The target was YOR238W, an uncharacterized protein from Saccharomyces cerevisiae. Its binding site was largely helical, with a hydrophobic patch set among charged side chains and neighbouring loops. The binder was a 117-residue nanobody.

Target sequence: MDEKVELILVPCHSIWKSSSHPSDNSVNLGQLPEYWHLAPFQYEGNDHLAFIKHGLTAIKLLLQRFDTATVIFSGSQTKKEAGAISEAQSYYFLFEKLIRYVMSNDNIDVPNFDNELRLLLKEVKNLLSSQNVNVDELFYGGSITTEEFSLDSFDNLIYSIYRFEEVNKKFPQKITIIGFAFKMPRFISCHAKAIDYPQSNITYIGIDPKPANYNQTQLSKYYDDLVQMEDKNALSLFSSDWYATKDRLLTKKRSRNPFNRTAPYAQNIFCKENGKRIEGIEDDEEYFETKIKCKMPWSSPRQ

Starting nanobody: QLQLVESGGGLVQAGGSLRLSCTASGSDYTMGWFRQGPGKEREFVASISWSGGSTYYADSVKGRFTISRDNAKNTLYLQMNSLKSEDTAVYYCAASDWYEDVDYDHWGKGTRVTVSS

Co-folded model of the target and the binder:
């Protein structure tokens, strides 16, 4: 209990449709794109398989670090057509179902999983078996939980830090983020720096989407497009709006909250006393130097 | 806020063609087409990257449908050829903001396509 020191953070990217039933008597384990509320750009790269790889990687790390780590799935109720279910809660439901499926079946070759995902699933099964893991303790014992109020990647980091403290009664000394490799710079070079989280204490594990049946030229173009769009439409914006409080990022954040959720993390410096976010920070560097640097519970002890 | 307006739906005989359009009020979005047939869940049809350089199609429409975009006019197109009765659906234009970790889906009101035998 006092030994929880590592946050394993999985930023969520979609909502799994738990009620979708295969017509072919197979089980819905998230393996088909129609089992998710996917955006148009998430189809080409089979992003839904990457979502599963992210969560299984987090569970694999947790099984190797069970006494010291907590996994947090992070994402809010962002899709009106999905109803009042968060991305994070849908991931929690999916991964519980998947782990119970793996423990209940000798044959775990899930149709439509790619080779990397099949290998990862076998690794997780082997860890569960060799450690004689109690699945109820894994999911209901506080080692895996959700953060359900994040509306962007800055929120994924800062809200999950406060959620970790809410659950474990202390801030994480180490953070491992598991997400898309092309998004690593915004998390490490923007978000972590903006909140003064020590660079030596944060690690990013990147797993990108993978288009099926692309030749090398098509793959190169696909990944070049990903990096260009990330740079133009996210990384450059966060580089000039560190806390997502200015026009473009703030407007986008507001549009992702159709159910009017307000985060309950009382100690969060980026929220007002009424739970509403701080908006309109004019000079991010001055704000950092005066309000953040060496002043966060996780900051390095020197000034 | 992004607004998406579809047009071009209608009644067409099997084997015929239609071209759908979707005009966006903004820019710099990945866009795609979805459809929802009677009594079915909404399903993916096609998507196109921001630049127009990458396209992706559902297996059921590959070789028959072509997605394209004209960024100067902020307009997305779906050319539908060799239409089948199974293509009968309400077709939705969709767009996503690429630069956020949690993707917001913008949807049009839909345009109905009916393929008669």
């Amino acid at each position: 209990m006092d030994e929880k020191v590592e946050l394993i953070l999985v930023p969520c990217h979609s909502i799994w449709k738990s009620s979708s039933h295969p017509s072919d008597n197979s089980v819905n384990l998230g393996q088909l794109p129609e089992y998710w509320h996917l955006a148009p750009f998430q189809y080409e790269g089979n992003d839904h398989l990457a979502f599963i790889k992210h969560g299984l990687t987090a569970i694999k790390l947790l099984l190797q670090r069970f006494d010291t780590a907590t996994v947090i799935f992070s994402g809010s109720q962002t899709k009106k057509e999905a109803g009042a279910i968060s991305e994070a809660q849908s991931y929690y439901f999916l991964f519980e179902k998947l782990i119970r499926y793996v423990m209940s079946n000798d044959n775990i070759d899930v149709p439509n999983f790619d080779n990397e995902l099949r290998l990862l699933l076998k690794e997780v099964k082997n860890l569960l078996s060799s450690q004689n893991v109690n699945v109820d303790e894994l999911f209901y014992g506080g080692s895996i939980t959700t953060e359900e109020f994040s509306l962007d990647s800055f929120d994924n980091l800062i809200y999950s830090i406060y959620r970790f403290e809410e659950v474990n009664k202390k801030f994480p000394q180490k953070i491992t983020i598991i997400g898309f490799a092309f998004k690593m710079p915004r998390f490490i070079s923007c978000h972590a720096k903006a909140i003064d989280y020590p660079q030596s204490n944060i690690t990013y594990i990147g797993i990108d989407p993978k288009p099926a049946n692309y030749n090398q030229t098509q793959l190169s173009k696909y990944y070049d497009d990903l990096v260009q769009m990330e740079d133009k439409n996210a990384l450059s914006l966060f580089s000039s709006d560190w806390y997502a409080t200015k026009d473009r990022l703030l407007t986008k954040k507001r549009s992702r909250n159709p159910f009017n959720r307000t985060a309950p993390y009382a100690q969060n410096i980026f929220c007002k006393e009424n739970g509403k976010r701080i908006e309109g920070i004019e000079d991010d560097e001055e704000y950092f130097e005066t309000k953040i640097k060496c002043k966060m519970p996780w900051s390095s002890p020197r000034q | 806020q992004l607004q998406l307006v579809e047009s071009g739906g209608g009644l067409v005989q099997a084997g015929g063609s239609l071209r759908l359009s979707c005009t966006a009020s903004g820019s710099d979005y990945t866009m795609g087409w979805f459809r929802q047939g009677p009594g079915k869940e909404r399903e993916f049809v096609a998507s196109i990257s921001w630049s127009g350089g990458s396209t992706y199609y559902a297996d059921s429409v590959k070789g028959r449908f072509t997605i394209s975009r004209d960024n100067a006019k902020n307009t997305l197109y779906l050319q539908m050829n060799s239409l089948k009765s199974e293509d009968t659906a309400v077709y939705y234009c969709a767009a996503s903001d690429w630069y956020e970790d949690v993707d917001y889906d913008h949807w049009g009101k839909g345009t109905r396509v009916t393929v008669s035998s």

All structures and effects on binding described here were computed, and none was measured in a laboratory. Residues are numbered sequentially along each chain, without an antibody numbering scheme.

In the starting model, binder T30, F34, F44 and Y56 covered a surface formed by target P40, F41, Y43 and E44. The nanobody's third hypervariable loop laid W98 against the hydrophobic patch and paired acidic residues with target lysines. Each round mutated the baseline, the best design up to that point.

## Round 1: E100S+D103S

With E100S+D103S, the nanobody was predicted to grip the target about as well as before. Binder E100 had rested against target D152 and R256; serine kept D152 and hydrogen-bonded to the backbone of target S153. Binder D103 had made only glancing contact, whereas S103 hydrogen-bonded to target T78 and E87. Losses elsewhere, including the salt bridge from binder D28 to target K232, may have offset these gains. The baseline stood.

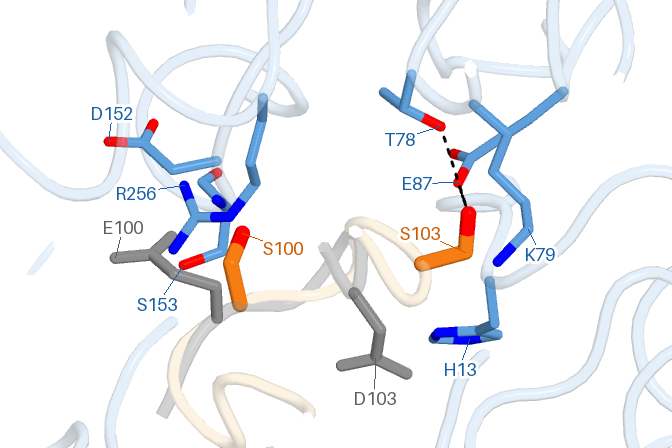
E100S+D103S near target T78, E87, D152 and S153, with old side chains gray, new ones orange and target residues blue. Only one of the repeated predictions is pictured each time, with dashes for its possible hydrogen bonds; the description keeps to bonds found in a majority of the models.

## Round 2: V102T

V102T moved predicted binding in neither direction. Valine had touched target T78 and E87; threonine, similar in size but bearing a hydroxyl, hydrogen-bonded to both. The pose shifted, however, and the residue's backbone hydrogen bond to target R256 disappeared. The mutation was not kept.

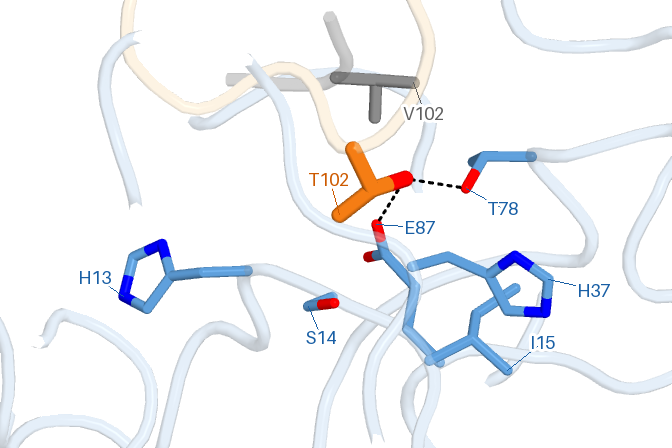
V102T near target H13, T78 and E87, with the old binder superimposed on the new pose.

## Round 3: T30A+D97E+E100S

T30A+D97E+E100S against the baseline was a predicted tie. Binder A30 retained target F41 but lost P40. The longer E97 kept the salt bridge to target K252 and also reached R248, while binder S100 left target D152 and R256 for N233. The shifted pose appeared merely to trade contacts, and the baseline remained.

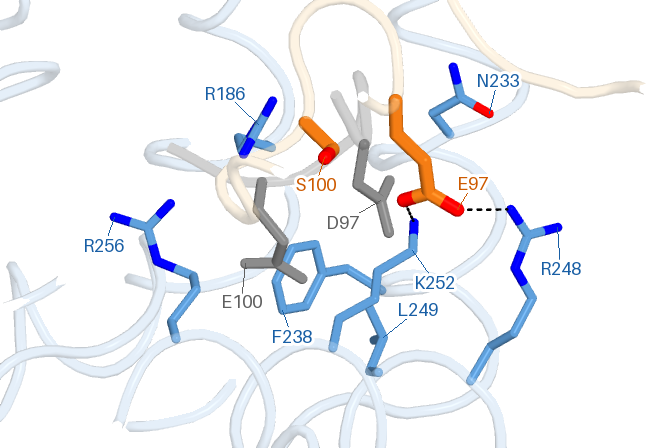
E100S and D97E near target N233, R248, K252 and R256.

## Round 4: D97E+W98P

In the model, D97E+W98P seemed highly unfavorable to binding. Binder D97 had paired with target K252, and W98 had spread across target F41, F182, L226, M229 and N233. The variant could not be placed reliably, so there were no new contacts to explain the decline or assign it to either mutation. The pair was discarded.

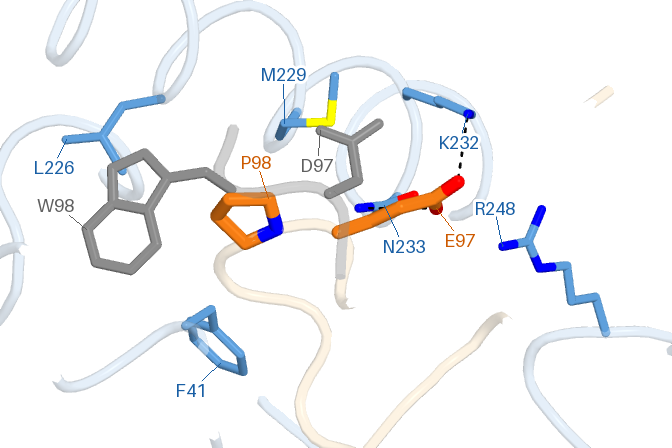
D97E+W98P near target F41, M229 and R248, with the old binder superimposed on the new pose.

## Round 5: S54R+W98P

With S54R+W98P, the nanobody was predicted to grip better, and it became the baseline. Binder S54 had hydrogen-bonded to target D225. Arginine, longer and positively charged, formed salt bridges with target E44 and D225 and lay against K221 and Y222. Binder P98 preserved only target F41 and M229 from the tryptophan's footprint.

Charge complementarity at position 54 was a plausible source of the gain, although neither mutation was tested alone. Proline at 98 was evidently tolerable in this company, despite round 4.

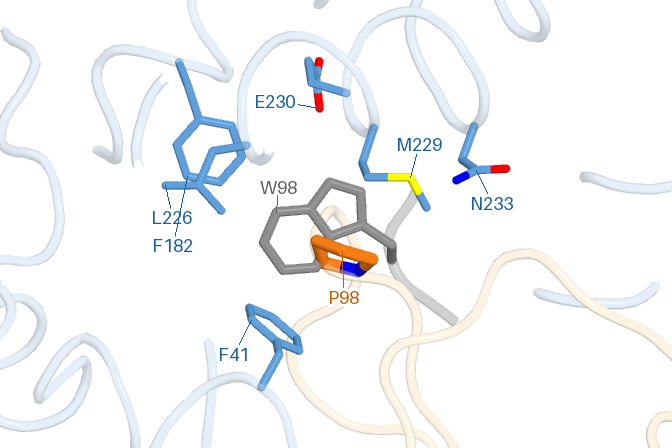
W98P near target F41, F182, L226 and M229.

## Round 6: S47Y+V102T

S47Y+V102T left predicted binding level. Binder S47 had only grazed target P40, whereas tyrosine covered P40, F41 and E44. Binder T102 replaced valine's marginal contacts with hydrogen bonds to target E87 and the backbone of C12. Losses elsewhere, including the salt bridge from binder E100 to target R256, may have cancelled the benefit. The baseline was unchanged.

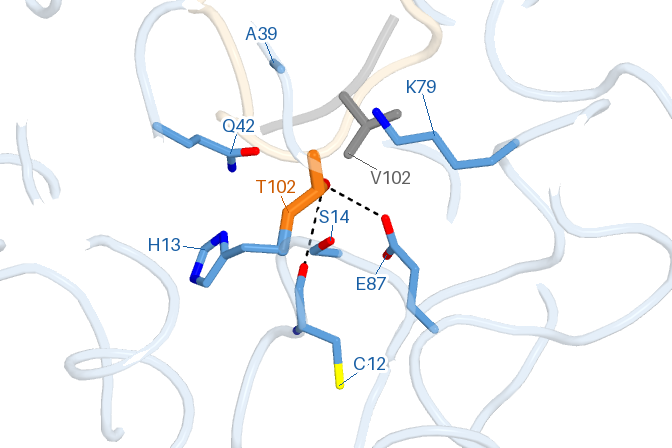
V102T near target C12, H13 and E87.

## Round 7: S96A

When S96A was compared with the baseline, the predicted advantage went heavily to the baseline, which was retained. Binder S96 had sat against target P40 and F41 and hydrogen-bonded to the F41 backbone. Alanine lacks the hydroxyl, which may have helped anchor the loop, but the variant yielded no dependable pose in which to check this.

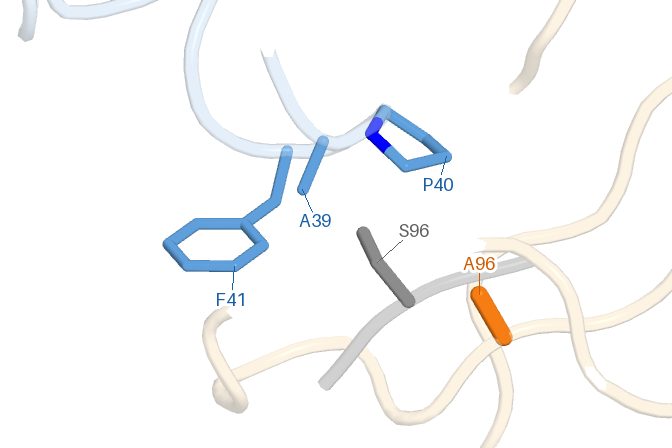
S96A near target A39, P40 and F41.

## Round 8: E100Q+Y104M

E100Q+Y104M seemed inconsequential for computed binding. Neutral glutamine turned the salt bridge between binder E100 and target R256 into a hydrogen bond. Binder Y104 had no consistent partner in this baseline, while methionine reached target L38, A39 and P40. The pose shifted, and binder E41 lost its salt bridge to target K17. Neither mutation was kept.

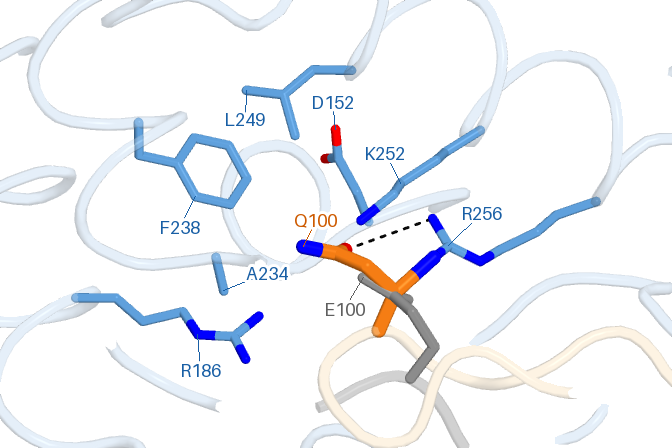
E100Q near target D152, R186, K252 and R256.

## Round 9: G53E+H106V

With G53E+H106V, the nanobody was predicted to hold the target better, and both mutations entered the baseline. Neither position touched the target consistently, before or after, so the contacts did not explain the improvement. An indirect effect on loop shape or overall charge was possible.

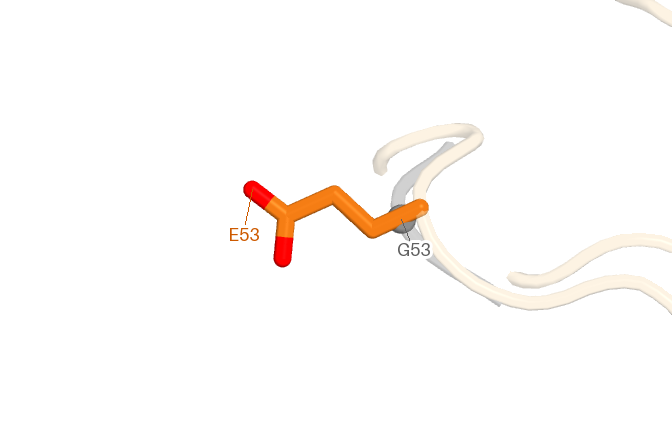
G53E, with no target residue near enough to be drawn.

## Round 10: T30S+E100S+V102T

T30S+E100S+V102T sent predicted binding neither up nor down. Binder S30 kept target F41 but lost P40. Binder S100 gave up salt bridges with target K252 and R256 for contact with N233 and A234 and a backbone hydrogen bond to K183. Binder T102 stayed against target R256 and exchanged T78 for K252. The set was not carried forward.

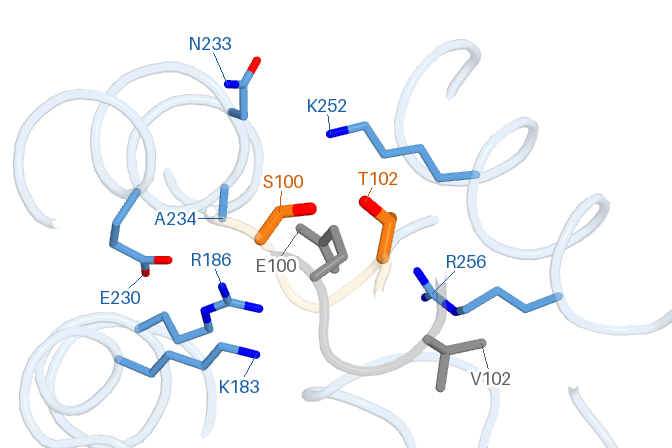
E100S and V102T near target K183, N233, K252 and R256.

## Round 11: D101T

D101T tied with the baseline in predicted binding and was set aside. Aspartate had hydrogen-bonded to target H13 and formed a salt bridge with K183; threonine instead leaned on target D152 and S153. The charge pair thus appeared replaceable, perhaps helped by new contacts from binder Y99 to target D225 and E230.

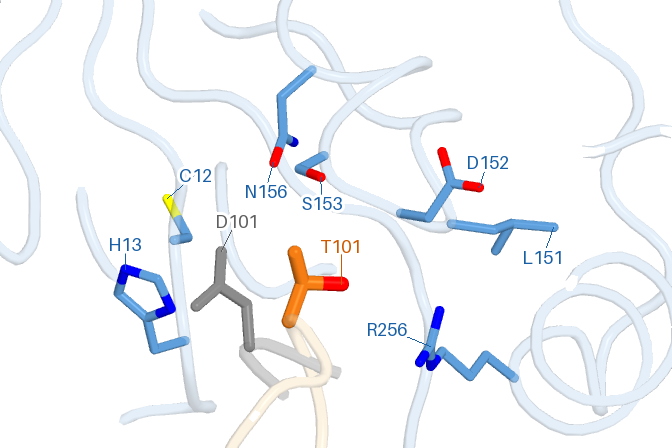
D101T near target H13, D152 and S153.

## Round 12: S47Y+V102T

Placed in the current baseline, S47Y+V102T seemed slightly favorable to predicted binding, and both mutations were adopted. Binder Y47 again extended serine's contact with target P40 to F41 and E44, now also hydrogen-bonding to E44. Valine had rested on target T78 and R256; threonine touched T78 and E87 and hydrogen-bonded to R256 through both backbone and side chain.

The same pair had tied in round 6, before G53E+H106V was present, suggesting that its small benefit depended on the surrounding sequence.

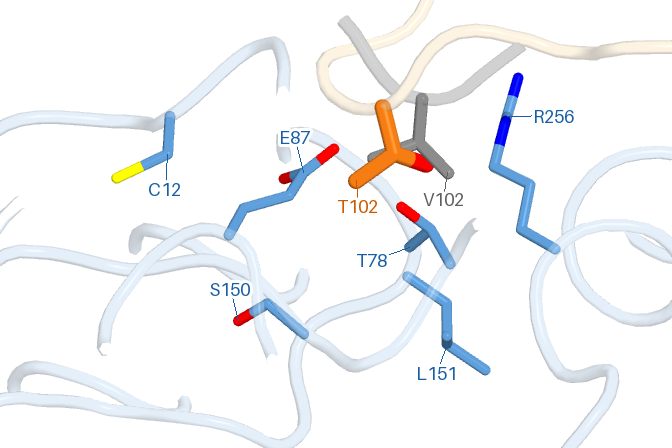
V102T near target T78, E87 and R256.

## Round 13: G32L

With G32L, the nanobody was predicted to grip far worse, and glycine was retained. Glycine had scarcely reached target P40, while leucine pressed against P40 and Y43. The pose shifted, separating binder T30 from target F41 and binder F34 from target P40. The added bulk probably disrupted an already close fit.

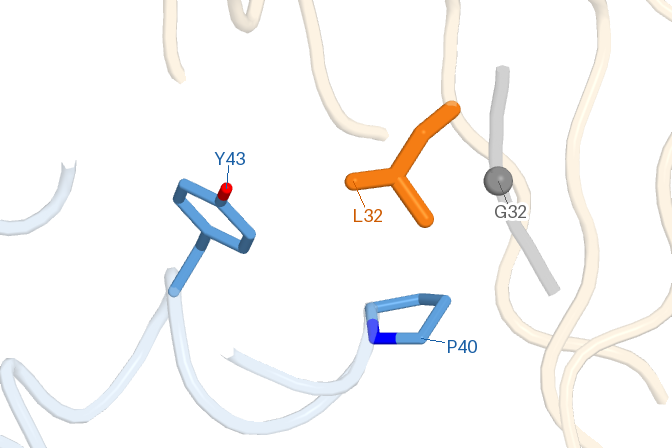
G32L near target P40 and Y43.

## Round 14: E100Y

E100Y produced no clear movement in predicted binding. Glutamate had formed salt bridges with target R186 and R256. Tyrosine instead hydrogen-bonded to target D152 and lay against F238, L249 and K252, while binder T102 lost a hydrogen bond to target R256. Aromatic packing apparently made up for the lost charge pairing, and the baseline stood.

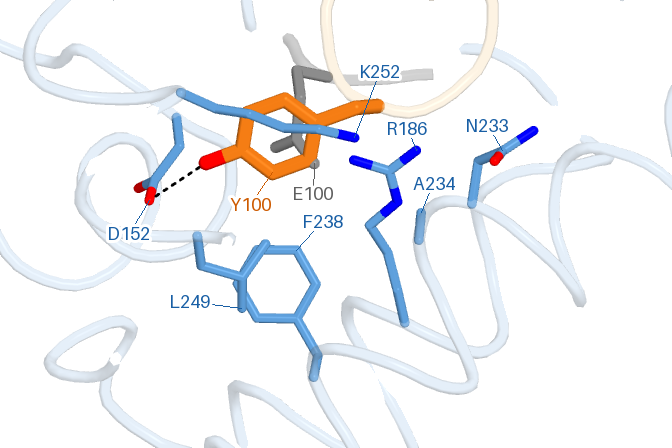
E100Y near target D152, F238, L249 and K252.

## The resulting design and the target's preferences

The best design was that of round 12, carrying S47Y+G53E+S54R+W98P+V102T+H106V. It was predicted to bind far better than the starting nanobody, with moderate confidence in the modelled interface.

Final nanobody: QLQLVESGGGLVQAGGSLRLSCTASGSDYTMGWFRQGPGKEREFVAYISWSGERTYYADSVKGRFTISRDNAKNTLYLQMNSLKSEDTAVYYCAASDPYEDTDYDVWGKGTRVTVSS

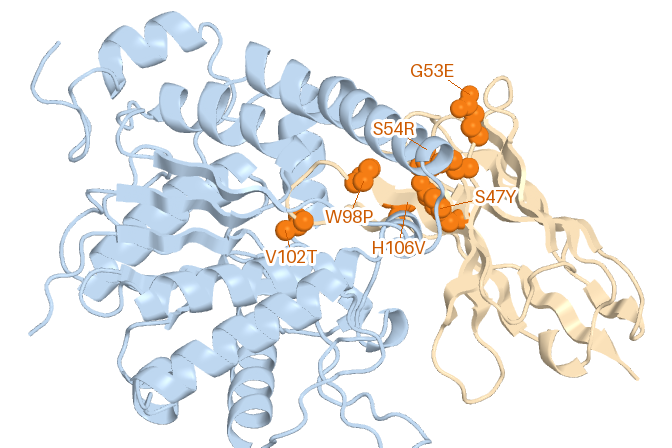
The whole final complex, with the target pale blue, the binder pale orange and the side chains that differ from the start as orange spheres.

The predictions favored a close fit around target P40, F41 and Y43: aromatic side chains at binder positions 34, 44, 47 and 56, with glycine at 32 and serine at 96. They also favored designs with complementary charges, in which binder R54 reached target E44 and D225, and acidic binder residues 28, 97, 103 and 105 met target lysines and arginine. Binder W50, P98 and Y99 covered the hydrophobic patch of target F41, F182 and M229. Every adopted mutation arrived in a pair, so individual contributions remained unresolved.

Binder positions 100 to 102 were permissive, accepting different chemistry with little predicted change. The changes to avoid were added bulk at 32, loss of the hydroxyl at 96, and the combination D97E+W98P.